The target is a DUF4065 domain-containing protein from Rathayibacter, a member of a family first catalogued as a domain of unknown function. The sequence modelled here may be one domain of the full protein.

Target sequence: MTVSASHLANSFLRRAFADDVPTTPMTLQRLLYVSASEYGKRTGDELLGEAFLAWLYGPVQRGVYDQFRGYRSQPIRTYAKDARGTAFAVHERSHPVLRTVLTDVWSAAKMLPDGMLACALRAPDSAWSTTPQGTRIPAAAVHGDLSYRQLLNL

The site is a broad, mixed surface. Its helices supply residues such as Phe17, Met116, Cys119, Arg122 and Trp128, a strand supplies Phe88 to Val90, and loops supply the stretches around Val21, Arg77, Met111 and Pro124. Greasy patches therefore lie beside charged residues: Asp20, Asp114 and Asp125 are acidic, while Arg77, Arg93 and Arg122 are basic.

The binder is a 91-residue minibinder with one short strand and three helices at the interface.

Starting design: DDEDEDEDDGFGLTRLNPDTEPYDEKRFKFFQKKRKKNYKGYFNVQISRAKELIHSRPKEDIIFFLDLIEQFATTPKEKRRLEALRDRVKR

Structure prediction before any mutation:
């Protein structure tokens, strides 16, 4: 069962707004990536139907990137919206495994100084590092990626 | 329809207020100041990882990673360890 990357992004932004944690477009991308990786490890299933690309600054989900590119390096202050201007998050009560993943990832990552997760996800043994630049990171590689686990104590 | 944000819309989604207020300014500043700095030990873990991978990954990947973690080498000992490994990789 897969969810929309934009809806997952909004599930994180809901937490960011409630906790008053500044969350930039690139921080959001790292949260999405770690969530997809953790979900795959815990369930064997893909969380997102859309691939992450191995861009210079780390794994990137293009749709979410396009939604928030106007913020550049500044904290995001609005939800991703559909064509009708409506914002949705994943309904977590009906998806308890996903809720646990989001909770674990957010709790572990929200207090980290800038740069730490970015470096971990680009370590030589990361899925990003073993994927040709600019191409799709295979889901199996995302699910097997351990690069961030020591840092996040997961 | 236009029900509570917490209700399932029948597609496994929660409707959000698209015009939700941004951060509380006071708490935003407070959190920024309270953000934990986990630099202690981080460099040591990452340089040990680089050492374990030096013979199994391209030299370019190791060099790139050493350049990334350099920002976390804050003591003279850590800086010397980084330079020693850089020299080893270049051989």

The binder's Gly12, Thr14 and Leu16 pair backbone to backbone with the target's His91, Ala89 and Ala87. Helix 1 covers the loops around Val21 and Met111, helix 2 runs past Met116 towards Asp125, and helix 3 rests on Pro124 and Cys119. All structures and binding effects described here come from model predictions, not from experiments.

Each round changes the current template, and a mutant replaces the template only where the text says so.

## Round 1: glutamine in place of Leu16

Leu16 sits beside the binder's strand, where its side chain lies against the target's Asn10, Tyr79, Ala87, Phe88 and Ala89, and its backbone pairs with Ala87. The mutation puts a polar side chain there. Predicted affinity is essentially unchanged, and the template stays. Gln16 keeps the backbone pairing and touches Tyr79, Ala87 and Ala89, but loses Asn10 and Phe88. The retained pairing may help to offset the lost packing.

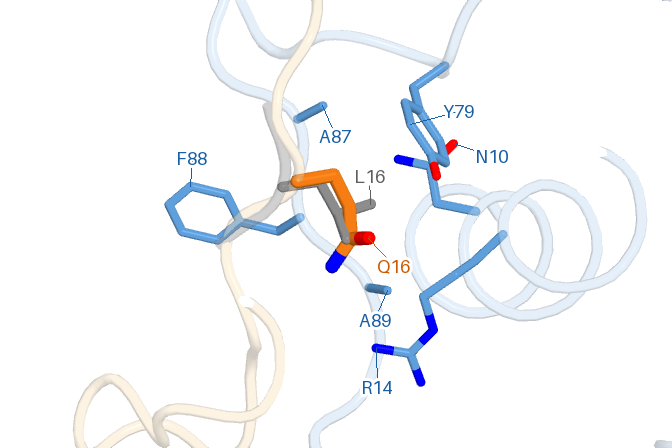
Glutamine in place of the binder's Leu16, near the target's Tyr79, Ala87 and Phe88, with the old side chain in gray, the new one in orange and target residues in blue. Each close-up shows one of several predicted models, with close polar atoms joined by dashes; some don't hold up in repeat predictions, and the text doesn't count them.

## Round 2: aspartate in place of Glu7 and leucine in place of Arg57

Glu7, in the binder's N-terminal loop, only grazes the target's His91. Arg57, in the loop after helix 2, packs against Pro124 and hydrogen-bonds to its backbone through the side chain. By the score, the double mutant is level with the template, which is kept. Asp7 still only grazes His91, while Leu57 moves to the target's Leu56 and Gln133 as the whole pose shifts. The binder's Arg49 also loses its salt bridge with Asp125. With two mutations and a moved pose, the contacts do not show what balances what.

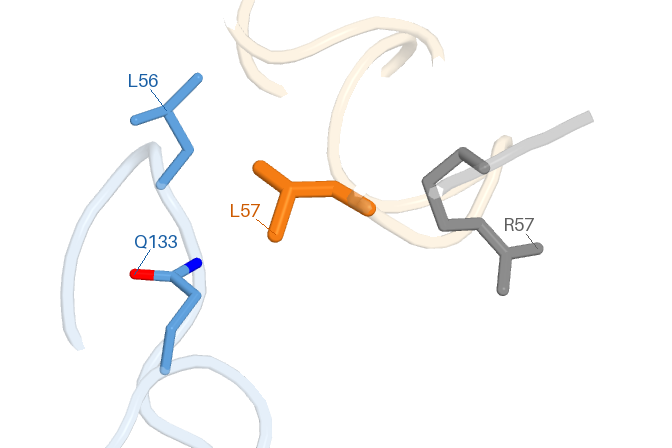
Leucine in place of the binder's Arg57, with the old binder laid onto the new pose, near the target's Leu56 and Gln133.

## Round 3: lysine in place of Arg49

Arg49, on helix 2, forms a salt bridge with the target's Asp125, hydrogen-bonds to the backbone of Ser147 and packs on Ala123 and Ser147. Lysine keeps the positive charge on a different side chain. The change leaves predicted binding about where it was, so Arg49 remains in the template. Lys49 preserves both the salt bridge and the hydrogen bond, though it gives up the packing on Ala123. The shared positive charge probably explains why the swap is tolerated.

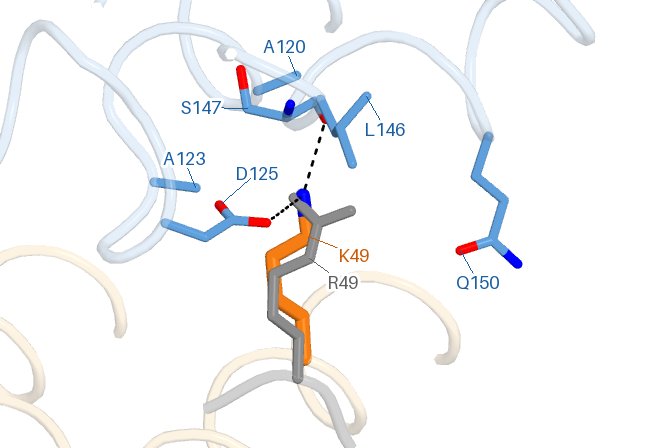
Lysine in place of the binder's Arg49, near the target's Ala123, Asp125 and Ser147.

## Round 4: glutamine in place of Asp6 and leucine in place of Phe65

Asp6, in the N-terminal loop, makes a backbone hydrogen bond to the target's His91 and packs on Arg93. Phe65, on helix 3, lies against Ala123 and Pro124. Together the mutations remove a negative charge and an aromatic ring. The pair is inferior by the score, and the template is retained. The model does not place either new side chain with enough certainty to list its contacts. Loss of the ring, of the charge or of both could be responsible.

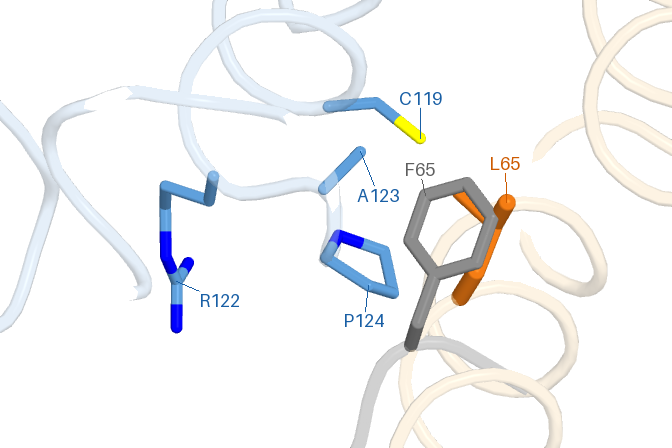
Leucine in place of the binder's Phe65, near the target's Cys119, Ala123 and Pro124.

## Round 5: valine in place of Phe65

The same Phe65, still packed on the target's Ala123 and Pro124, is now changed alone, to a small branched side chain. Predicted binding is weaker, and phenylalanine stays. The position of Val65 against the target is too uncertain to describe. Valine is smaller and lacks the ring, so it probably covers less of this greasy patch.

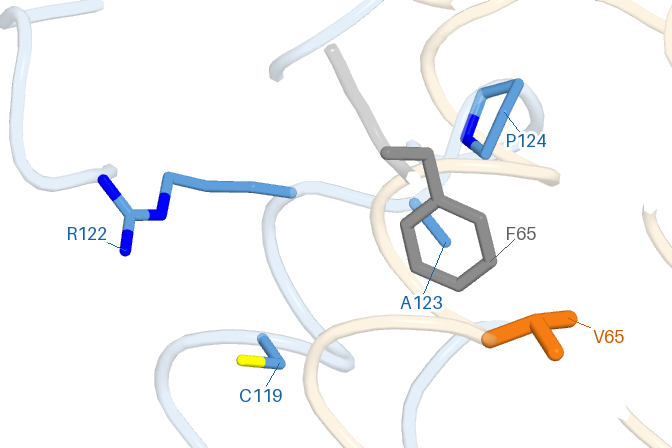
Valine in place of the binder's Phe65, laid onto the earlier design's pose, near the target's Ala123 and Pro124.

## Round 6: valine in place of Phe31

Phe31, on helix 1, packs on the target's Val21, Lys110 and Met111. Here too, valine replaces a large ring with a much smaller side chain. This time predicted affinity is higher, and the mutant becomes the template. Val31 keeps Val21 and Met111, drops Lys110 and picks up Pro22. Elsewhere, the binder's Val45 gains contacts with Gln150 and Leu151, while Arg57 and Ile62 lose theirs with Pro124. A compact greasy side chain may simply fit this spot better than a bulky one.

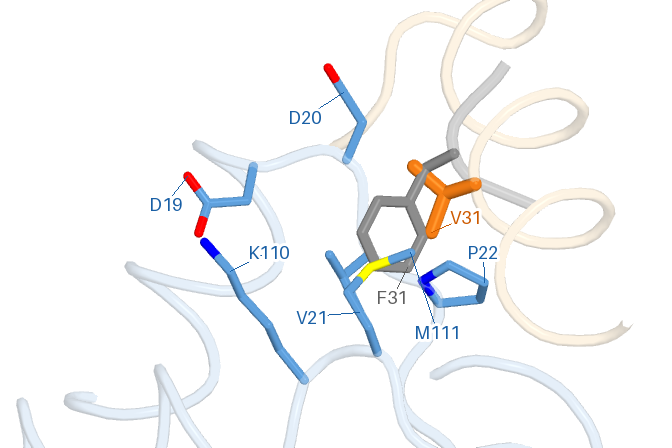
Valine in place of the binder's Phe31, near the target's Val21, Pro22, Lys110 and Met111.

## Round 7: glutamate in place of Gln46

Gln46, on helix 2, packs on the target's Met116. Glutamate is similar in size but carries a negative charge. The mutant is inferior by the score, so Gln46 stays in the template. Glu46 leaves Met116 and only grazes Arg122, and the pose shifts, costing the binder's Tyr39 and Tyr42 contacts with Pro113 and Leu112. A likely factor is that a charged group is poorly suited to packing on methionine.

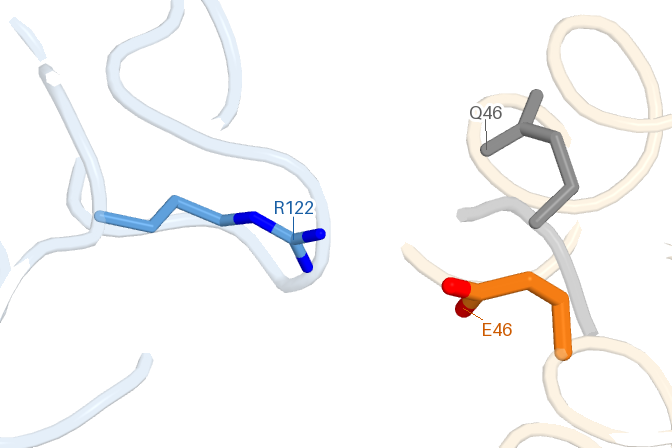
Glutamate in place of the binder's Gln46, with the old binder laid onto the new pose, near the target's Arg122.

## Round 8: isoleucine in place of Arg15

Arg15, on the binder's strand, packs on the target's Thr86 and Phe88. Isoleucine trades a long charged side chain for a shorter greasy one. No real difference in predicted binding emerges, and arginine is kept. Ile15 still touches Phe88 but not Thr86. Since Arg15 makes no salt bridge here, losing its charge may cost little.

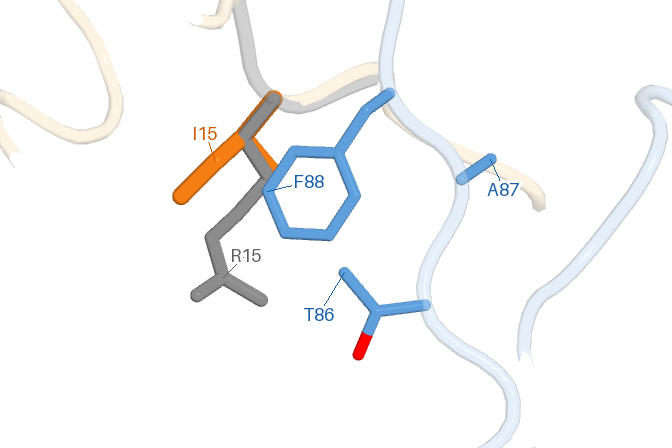
Isoleucine in place of the binder's Arg15, near the target's Thr86, Ala87 and Phe88.

## Round 9: phenylalanine in place of Leu16 and arginine in place of Leu53

Leu16 packs on the target's Asn10, Tyr79, Ala87, Phe88 and Ala89, with its backbone paired to Ala87. Leu53, near the end of helix 2, packs on Pro124 and Asp125. One mutation adds a ring, the other a positive charge. Predicted binding is much weaker, and neither is carried forward. Neither new side chain has a pose reliable enough to interpret. The extra bulk at 16 and the charge beside Pro124 are both plausible causes, and this pair cannot separate them.

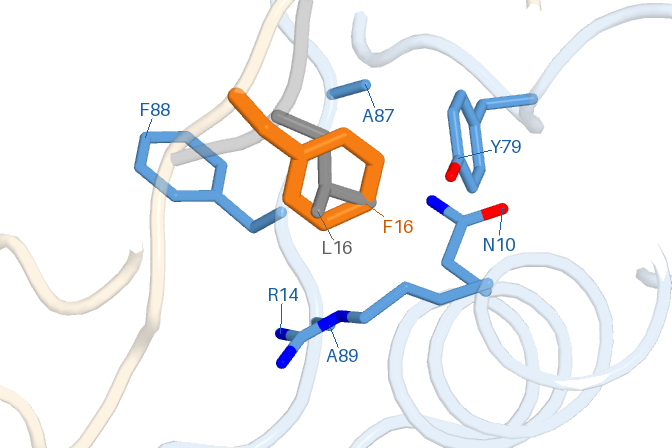
Phenylalanine in place of the binder's Leu16, near the target's Asn10, Tyr79, Ala87 and Phe88.

## Round 10: histidine in place of Arg49 and isoleucine in place of Phe65

In the current template, Arg49 holds a salt bridge with the target's Asp125, a hydrogen bond to the backbone of Ser147 and packing on Ser147 and Gln150. Phe65 still covers Ala123 and Pro124. By the score the double mutant is far inferior, and the template stands. His49 only grazes Asp125 and Gln150, and Ile65 keeps Pro124 but loses Ala123. Histidine, shorter and often uncharged, probably replaces arginine poorly, but the loss of the ring at 65 may contribute as well.

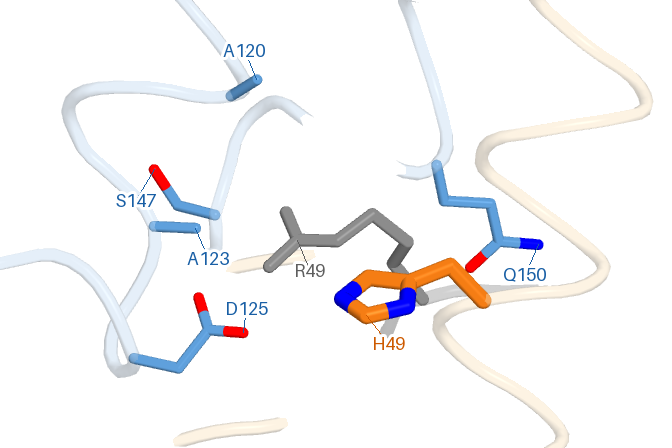
Histidine in place of the binder's Arg49, near the target's Asp125, Ser147 and Gln150.

## Round 11: phenylalanine in place of Gln46

Gln46 again starts from its contact with the target's Met116. The mutation exchanges a polar side chain for a large aromatic one. Predicted binding is stronger, and Phe46 enters the template. It packs on Met116, Cys119 and Ala120, and the binder's Arg57 and Ile62 regain contacts with Pro124. A large greasy side chain probably suits this largely nonpolar patch better than an amide does.

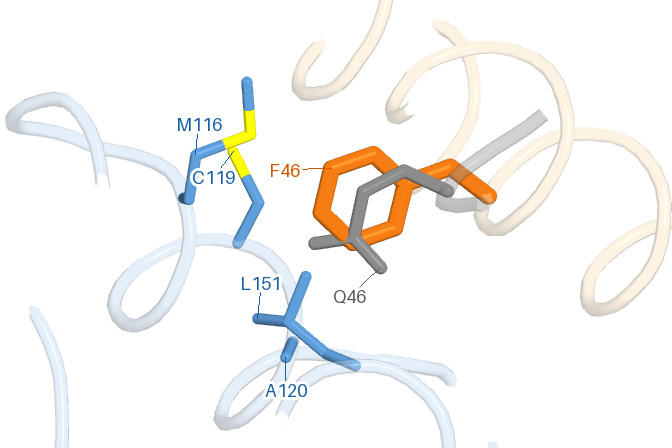
Phenylalanine in place of the binder's Gln46, near the target's Met116, Cys119, Ala120 and Leu151.

## Round 12: lysine in place of Arg49 and isoleucine in place of Leu68

Arg49 now has the salt bridge with the target's Asp125 as its main contact. Leu68, on helix 3, packs on Cys119 and Arg122. Both mutations are conservative. Predicted affinity barely moves, and the template is unchanged. Lys49 keeps the salt bridge, packs on Ala123 and Asp125 and hydrogen-bonds to the backbone of Ser147; Ile68 touches the same two residues as Leu68. Preserved charge at 49 and preserved greasy character at 68 fit this result.

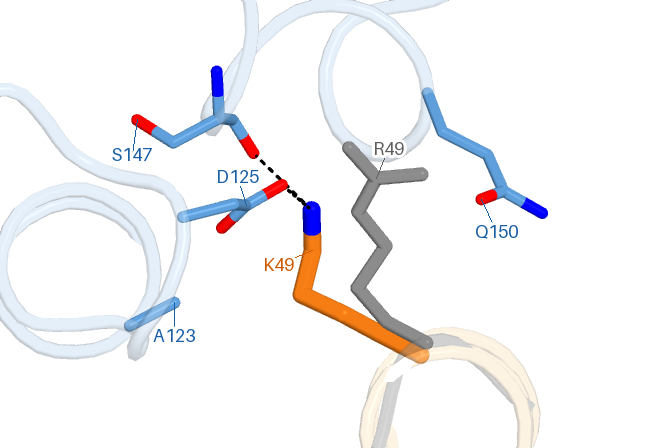
Lysine in place of the binder's Arg49, near the target's Ala123, Asp125, Ser147 and Gln150.

## Round 13: alanine in place of Pro22

Pro22, in the loop before helix 1, packs on the target's Phe17 and Arg77. Alanine shortens the side chain and removes the proline ring. The result is inferior by the score, and Pro22 remains. Ala22 only grazes Phe17, and the neighbouring Tyr23 loses its contact with Phe17 and its hydrogen bond to the backbone of Ile76. The smaller side chain probably leaves this part of the target less well covered.

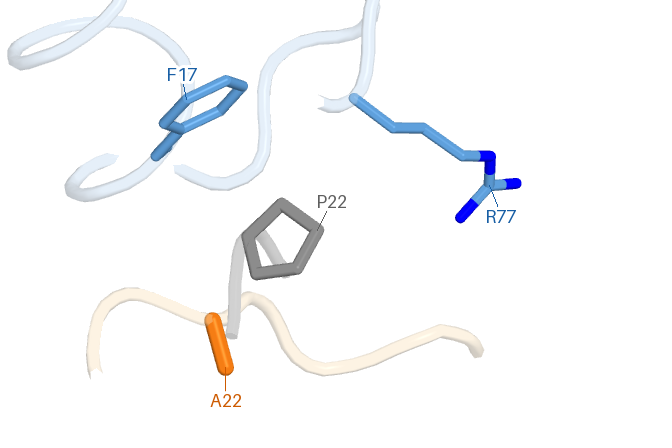
Alanine in place of the binder's Pro22, near the target's Phe17 and Arg77.

## Round 14: glutamine in place of Glu25

Glu25, at the start of helix 1, forms a salt bridge with the target's Arg77. Glutamine has nearly the same shape without the charge. Predicted binding stays roughly level, and glutamate is retained. Gln25 makes no steady contact with the target. The lost salt bridge therefore seems to contribute little in the model, perhaps because it is exposed to water.

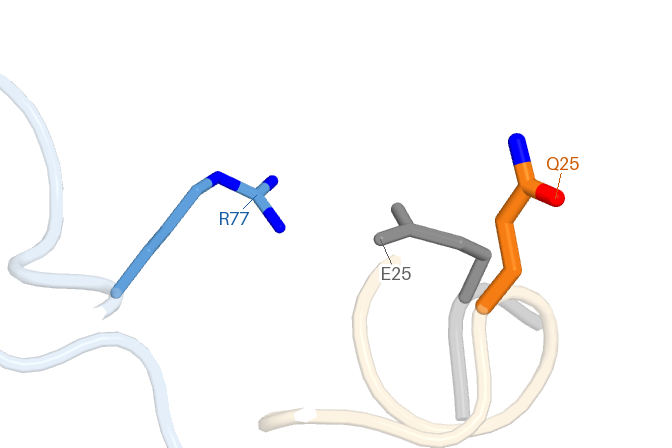
Glutamine in place of the binder's Glu25, near the target's Arg77.

## Round 15: methionine in place of Asp61

Asp61, on helix 3, only grazes the target's Pro124 and Ser129. Methionine removes its charge and offers a longer, greasy side chain. Predicted affinity is much lower, and aspartate stays. Yet Met61 packs on Pro124, and the binder's Phe65 gains Cys119. The contacts do not explain so large a loss.

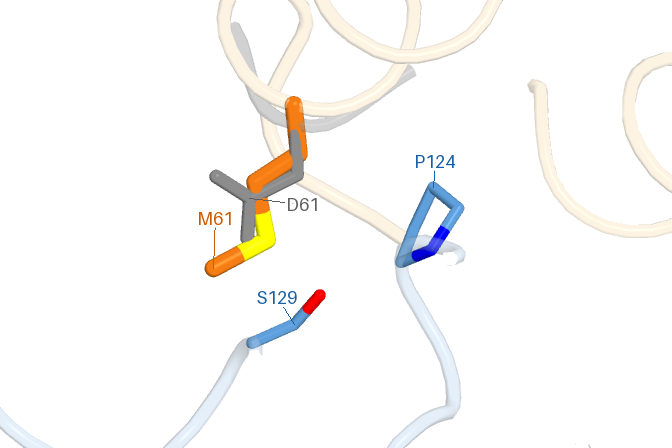
Methionine in place of the binder's Asp61, near the target's Pro124 and Ser129.

## Round 16: asparagine in place of Asp1 and lysine in place of Arg35

Asp1, at the binder's N-terminus, has no steady contact with the target. Arg35, on helix 1, forms a salt bridge with Asp114, hydrogen-bonds to the backbones of Pro22 and Lys110, and packs on Met111 and Leu112. The double mutant is superior by the score and becomes the template. Asn1 remains free of the target. Lys35 keeps the salt bridge, the hydrogen bond to Pro22 and the packing on Met111, but gives up Lys110 and Leu112. Fewer direct contacts do not account for a gain, and the two mutations cannot be told apart.

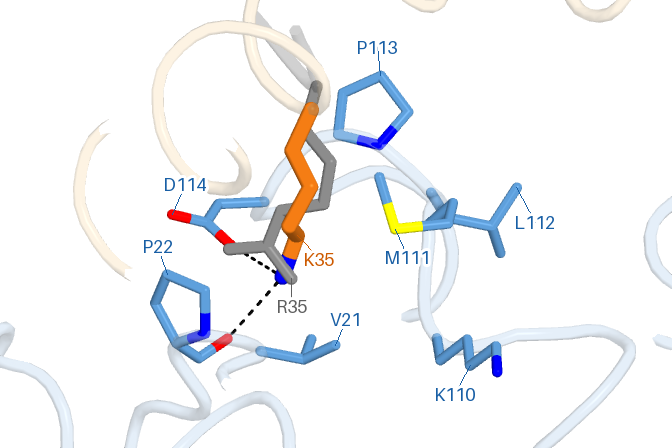
Lysine in place of the binder's Arg35, near the target's Pro22, Lys110, Met111 and Asp114.

## Round 17: alanine in place of Pro22 and lysine in place of Arg27

Pro22 still packs on the target's Phe17 and Arg77, and Arg27, on helix 1, packs on Asp20. The pair combines a smaller loop residue with a swap that keeps the charge. Predicted binding is weaker, and the template is retained. Ala22 keeps Phe17 but loses Arg77, while Lys27 still packs on Asp20. Reduced coverage by alanine is again a likely contributor, though the lysine cannot be excluded.

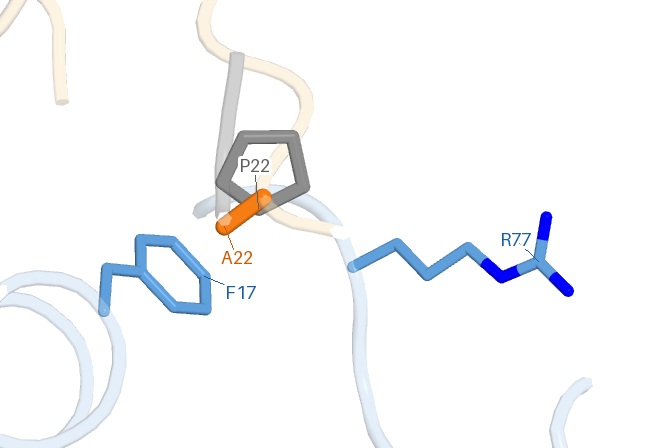
Alanine in place of the binder's Pro22, near the target's Phe17 and Arg77.

## The final design and what the target wants

The best design overall is the template from round 16. It carries valine at 31, phenylalanine at 46, asparagine at 1 and lysine at 35, and its predicted binding is far stronger than that of the starting design.

Final design: NDEDEDEDDGFGLTRLNPDTEPYDEKRFKFVQKKKKKNYKGYFNVFISRAKELIHSRPKEDIIFFLDLIEQFATTPKEKRRLEALRDRVKR

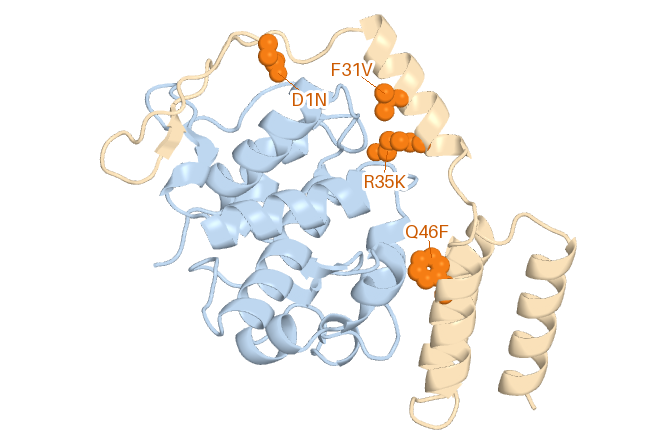
The whole final complex, with the target in pale blue, the binder in pale orange and the side chains that differ from the start as orange spheres.

The predictions favor a binder that matches each patch of this target in size and polarity. Along the target's strand, the backbone pairing of Gly12, Thr14 and Leu16 persists into the final design. Position 16 tolerates glutamine, whereas phenylalanine there is tested only alongside arginine at 53, in a pair that fares very badly. Position 15 accepts either arginine or isoleucine.

Near the target's Val21 and Met111, position 31 favors compact valine over phenylalanine. Near Met116 and Ala120 the preference runs towards bulk: at position 46 phenylalanine does better than glutamine, and glutamate does worse. Position 65, against Ala123 and Pro124, favors an aromatic ring. Valine alone weakens predicted binding, and leucine and isoleucine appear only in pairs that also lose. Pro22 is best left in place, since alanine is unfavorable alone and again beside a second mutation.

Among the charged positions, 49 favors a positive side chain facing Asp125. Lysine serves about as well as arginine, while histidine is seen only in a losing pair. Lysine at 35 keeps the salt bridge with Asp114, but its share of the gain in round 16 is unknown. The salt bridge from Glu25 to Arg77 looks dispensable. Asp61 should stay, although its contacts do not reveal why.

The main things to avoid are shrinking Phe65 or Pro22, placing a negative charge at 46, and assuming that an added greasy contact always helps: methionine at 61 gains one and still fares far worse in the model.